# Fitting a minibinder to a GNAT family N-acetyltransferase

Target, a GNAT family N-acetyltransferase: MADWELRPAEDADVEQIAELRAVTMRPDLERLGRFDPDRVRQRLRNGFAAEHTWVIEVEGAFAGCVALRPDVDAHWLEHFYLDPRWHGRGIGSAVLGTLLERCDREHLVVRVNVLHGSRARWLYERHGFTAVTETPVDIFMLRAPR

Starting binder, 78 residues: MRYVRLTKAEHNRLKRRAVRLYRRAKREGRLTPELALGKAKASIILDAAPKNPGDGIVLIKEEDFRVILAFFAAAGDD

The target site combines strand residues, including Arg111, Val132, Thr133, Phe140 and Leu142, with loop residues such as Asp73. The binder meets it mainly through helix 2. Every structure and binding outcome here is computed, with nothing measured in a laboratory.

Each variant alters the current lead, initially the starting binder, and is compared with it.

## Variant 1

Q: What does Ile44Val + Asp64Ser do?

A: Predicted affinity falls. In binder helix 2, Val44 keeps isoleucine's contacts with target Arg111, Val132, Phe140 and Leu142. In helix 3, Ser64 loses aspartate's hydrogen bond to target Thr133. Binder Leu37 also leaves target Leu142. This pairing cannot separate the substitutions' effects.

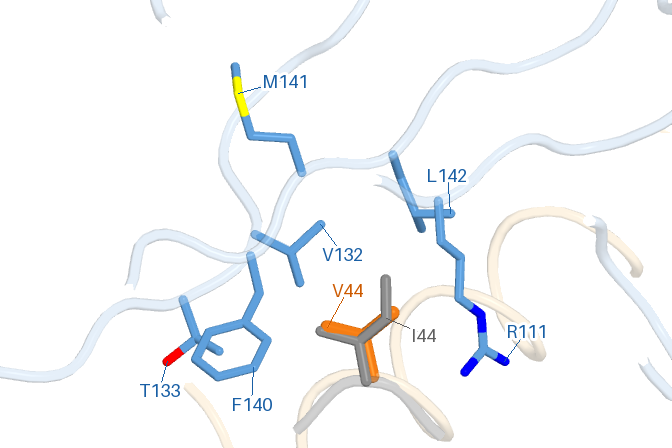
Ile44Val near target Arg111, Val132, Phe140 and Leu142, with the old side chain gray, the new orange and target residues blue. The close-ups each come from a single predicted structure, whose polar contacts are dashed; the text counts only contacts that most of the models share.

## Variant 2

Q: How does Ile44Ser fare?

A: Predicted affinity decreases. Of isoleucine's partners, serine retains only target Val132. It is probably too small and polar for this largely hydrophobic patch.

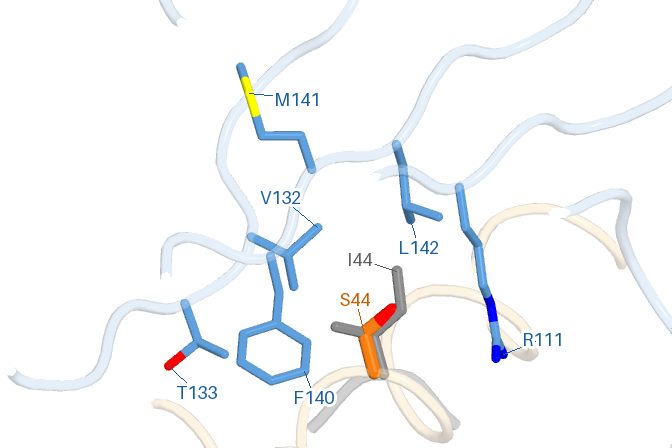
Ile44Ser near target Arg111, Val132, Phe140 and Leu142.

## Variant 3

Q: What follows from Asp64Lys?

A: The charge reversal lowers predicted affinity. Lysine trades the hydrogen bond with target Thr133 for one to the target's Val132 backbone. It still touches Thr133, but binder Ile45 no longer does. Aspartate's original bond seems the more useful.

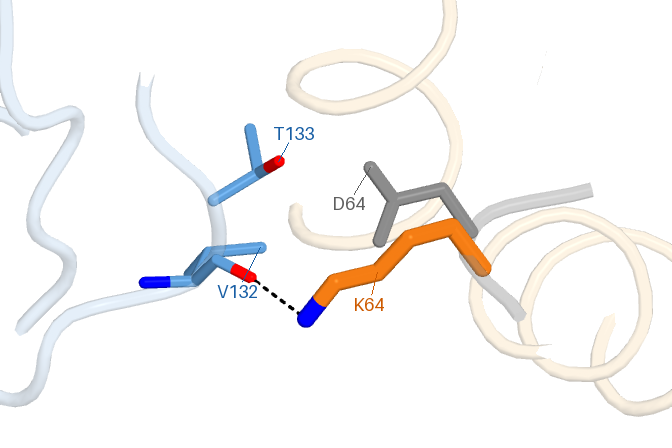
Ile44's neighbouring helix carries Asp64Lys, shown with target Val132 and Thr133.

## Variant 4

Q: And Ile44Arg?

A: Predicted affinity falls sharply, and the binder cannot be placed reliably. A long, positive side chain plausibly crowds the patch isoleucine filled and repels target Arg111.

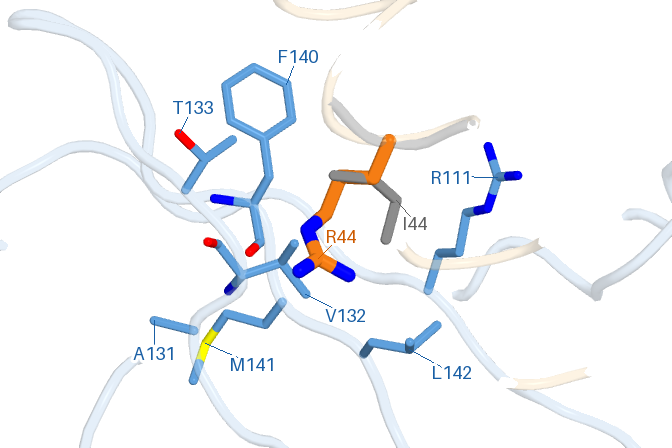
Ile44Arg laid onto the earlier design's pose, near target Arg111, Val132, Phe140 and Leu142.

## Variant 5

Q: What happens with Ile44Arg + Ile45Tyr?

A: Again predicted affinity decreases greatly, with no trustworthy binding arrangement. Binder Ile45 had rested against target Val132 and Thr133. Arg44 alone is already damaging, so we learn only that tyrosine does not rescue it.

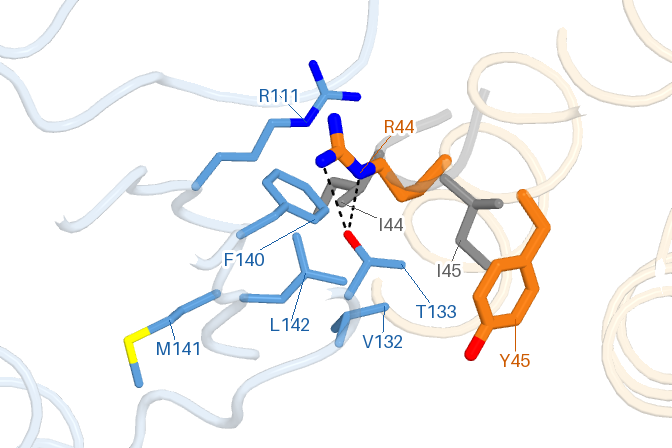
Ile44Arg + Ile45Tyr near target Arg111, Val132, Thr133 and Phe140.

## Variant 6

Q: How about Ala40Glu + Ile44Tyr?

A: Predicted affinity falls steeply, leaving the binder's position uncertain. Both original helix 2 residues touched target Leu142. Added charge at 40, added bulk at 44, or both may disrupt that close fit.

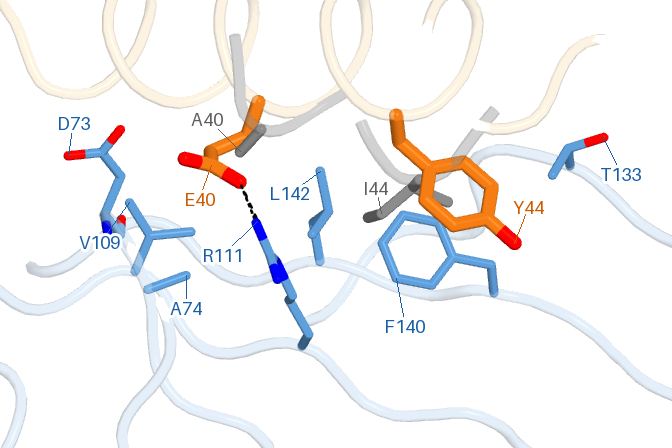
Ala40Glu + Ile44Tyr near target Asp73, Arg111, Phe140 and Leu142.

## Variant 7

Q: What does Ile44Val do alone?

A: Predicted affinity rises, making this the current lead. Valine keeps all of isoleucine's partners, although binder Leu37 leaves target Leu142. The contacts do not explain the gain; the shorter hydrophobic side chain may simply sit more comfortably. This also points to Asp64Ser as the liability in variant 1.

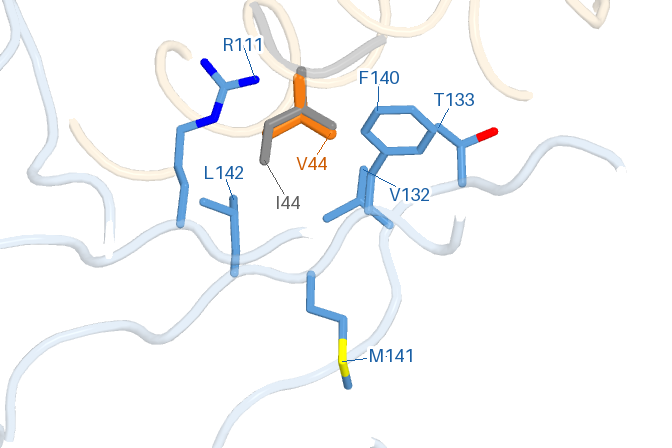
Ile44Val near target Arg111, Val132, Phe140 and Leu142.

## Variant 8

Q: With Val44 in place, what comes of Ser43Arg + Pro50Gln?

A: Predicted affinity increases, and both substitutions are carried forward. In helix 2, serine's hydrogen bond to target Asp73 gives way to arginine's salt bridges with target Asp71 and Asp73, despite the like charge of target Arg111 nearby. Binder position 50, in strand 2, makes no lasting contact before or after. The bridges are a plausible cause, but neither substitution is tested alone.

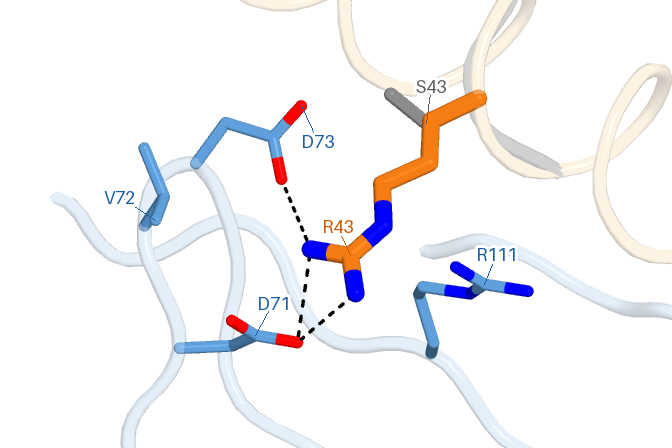
Ser43Arg near target Asp71, Val72, Asp73 and Arg111.

## Variant 9

Q: What is the effect of Thr7Ser + Leu37Arg?

A: Predicted affinity falls. Binder Leu37, in helix 2, had settled against target Ala144, whereas arginine only grazes it and target Leu142. Binder Lys41 also loses Leu142. Position 7, in binder strand 1, has no stable target contact either way, so poorer hydrophobic packing is the likelier, though unproven, cause.

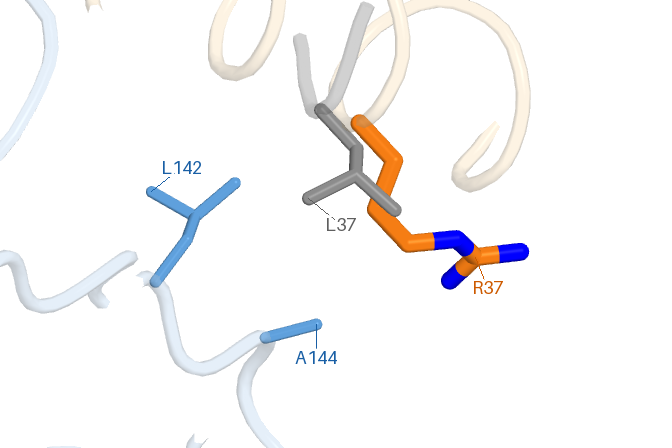
Leu37Arg near target Leu142 and Ala144.

## Variant 10

Q: Where does Arg23Asn + Lys39Phe lead?

A: To a decrease in predicted affinity. In helix 2, Phe39 still touches target Asp73 but cannot form lysine's salt bridge, and binder Asp47 loses its bridge to target Arg111. The lost charge pairs probably matter, though the helix 1 substitution at 23, which has no regular target partner, may contribute.

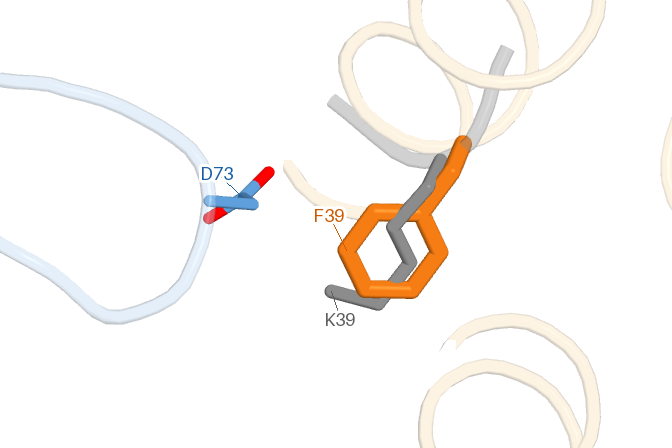
Lys39Phe near target Asp73.

## Variant 11

Q: What does Leu37Pro bring?

A: A large fall in predicted affinity, with no dependable placement of the binder. Proline removes the leucine that met target Ala144 and, lacking a backbone NH, may distort helix 2.

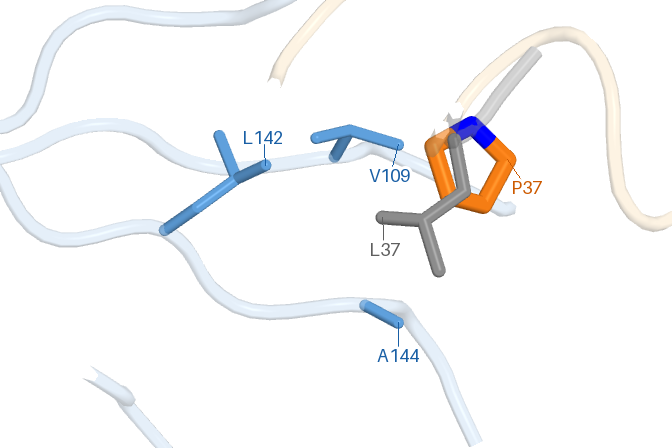
Leu37Pro laid onto the earlier design's pose, near target Val109, Leu142 and Ala144.

## Variant 12

Q: How does Tyr22Arg compare?

A: Predicted affinity rises, and this becomes the current lead. From helix 1, tyrosine merely leaned on target Asp73; arginine forms a salt bridge, which likely suits this acidic loop better. Meanwhile, binder Leu37 gains target Val109, and binder Ala40 loosens from target Leu142.

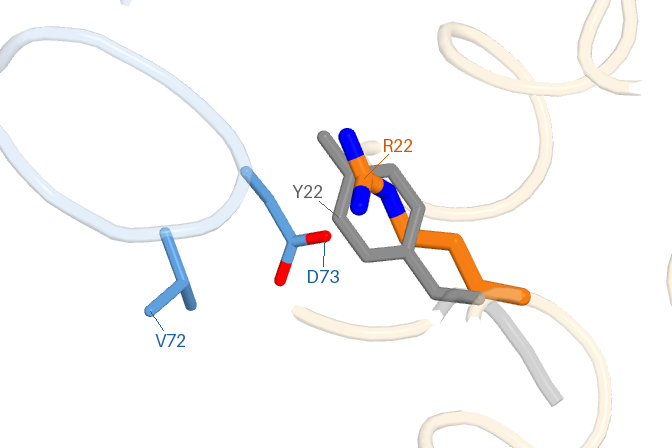
Tyr22Arg near target Val72 and Asp73.

## Variant 13

Q: What about Ile68Val?

A: Predicted affinity is essentially unchanged, so the current lead stays. Neither side chain at this helix 3 position consistently reaches the target.

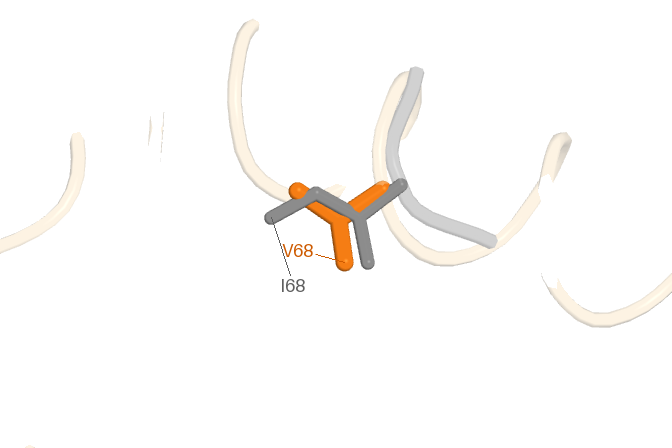
Ile68Val, with no target residue close enough to be drawn.

## Variant 14

Q: What results from Lys41Ile?

A: Predicted affinity decreases sharply. In helix 2, lysine lay against target Leu142, while isoleucine only brushes it and target Val132. Binder Val44 loses Leu142 too. Lysine's long, flexible hydrocarbon stem may provide packing that a short, branched side chain cannot.

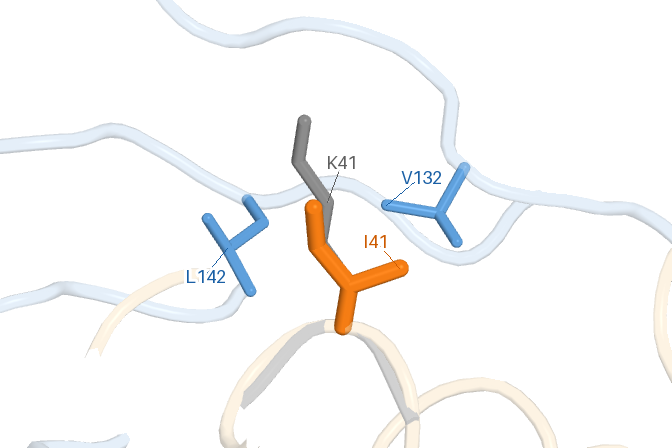
Lys41Ile near target Val132 and Leu142.

## Variant 15

Q: How does Leu37Phe + Ala40Tyr turn out?

A: Predicted affinity falls a long way. Phe37 keeps target Ala144 but exchanges Val109 for Leu142 and Arg143. Where alanine hardly reached, Tyr40 presses against target Asp73, Ala74, Val109 and Leu142 and hydrogen-bonds to the Asp73 backbone. Binder Lys39, however, loses its packing against Asp73. The added contacts do not explain the fall; perhaps the rings together strain the fit.

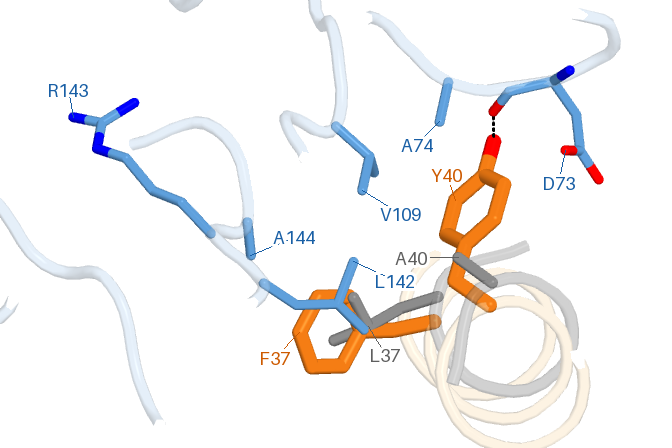
Leu37Phe + Ala40Tyr near target Asp73, Ala74, Val109, Leu142, Arg143 and Ala144.

## Variant 16

Q: What does Val19Leu do?

A: Predicted affinity holds about level, and the substitution is not kept. From helix 1, leucine just skims target Val72, a contact valine lacked but apparently too light to matter.

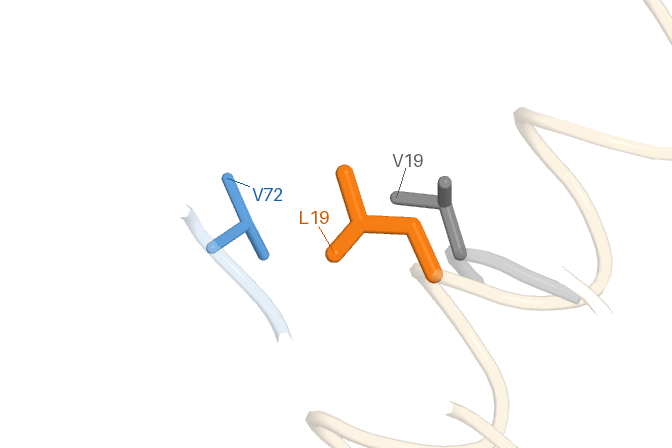
Val19Leu near target Val72.

## Variant 17

Q: And Val19Leu + Lys41Ile?

A: There is a large decrease in predicted affinity, and no reliable complex emerges. Given the single substitutions, the likely cause is replacing the lysine that rested on target Leu142.

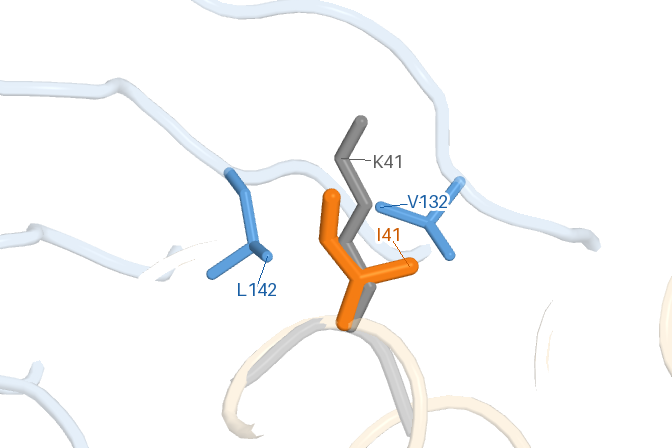
Lys41Ile laid onto the earlier design's pose, near target Val132 and Leu142.

## The final design

Variant 12 is the best overall, carrying Tyr22Arg + Ser43Arg + Ile44Val + Pro50Gln. Its predicted affinity is far above the starting binder's, and its interface is modelled with confidence.

Final sequence: MRYVRLTKAEHNRLKRRAVRLRRRAKREGRLTPELALGKAKARVILDAAQKNPGDGIVLIKEEDFRVILAFFAAAGDD

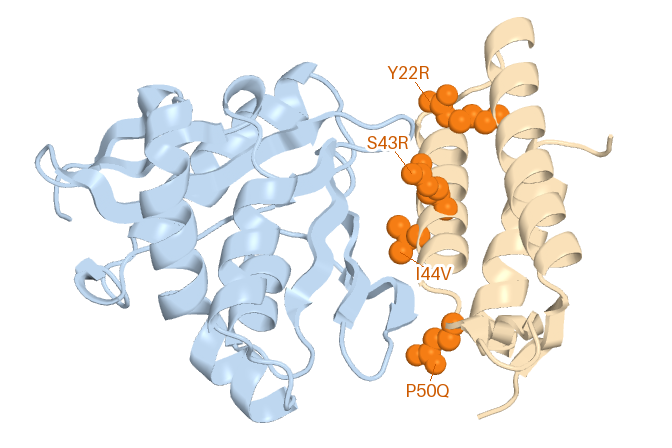
The whole final complex, target pale blue and binder pale orange, with side chains that differ from the start as orange spheres.

## What this target wants

The predictions favor a compact hydrophobic residue at binder position 44, with valine the best tried, against target Arg111, Val132, Phe140 and Leu142. Around it, binder Leu37 covers target Val109 and Ala144, Lys41 lies along target Leu142, Ile45 meets target Val132, and Ala48 meets target Phe140.

They also favor positive side chains at binder positions 22, 39 and 43, facing the target's acidic Asp71–Asp73 loop. Binder Asp47 pairs with target Arg111, Asp64 hydrogen-bonds to target Thr133, and Lys61 to the target's Glu134 backbone.

In the binder, they disfavor serine or arginine at 44, proline at 37, isoleucine at 41, replacing Asp64 with lysine or serine, and aromatic rings at 37 and 40 together.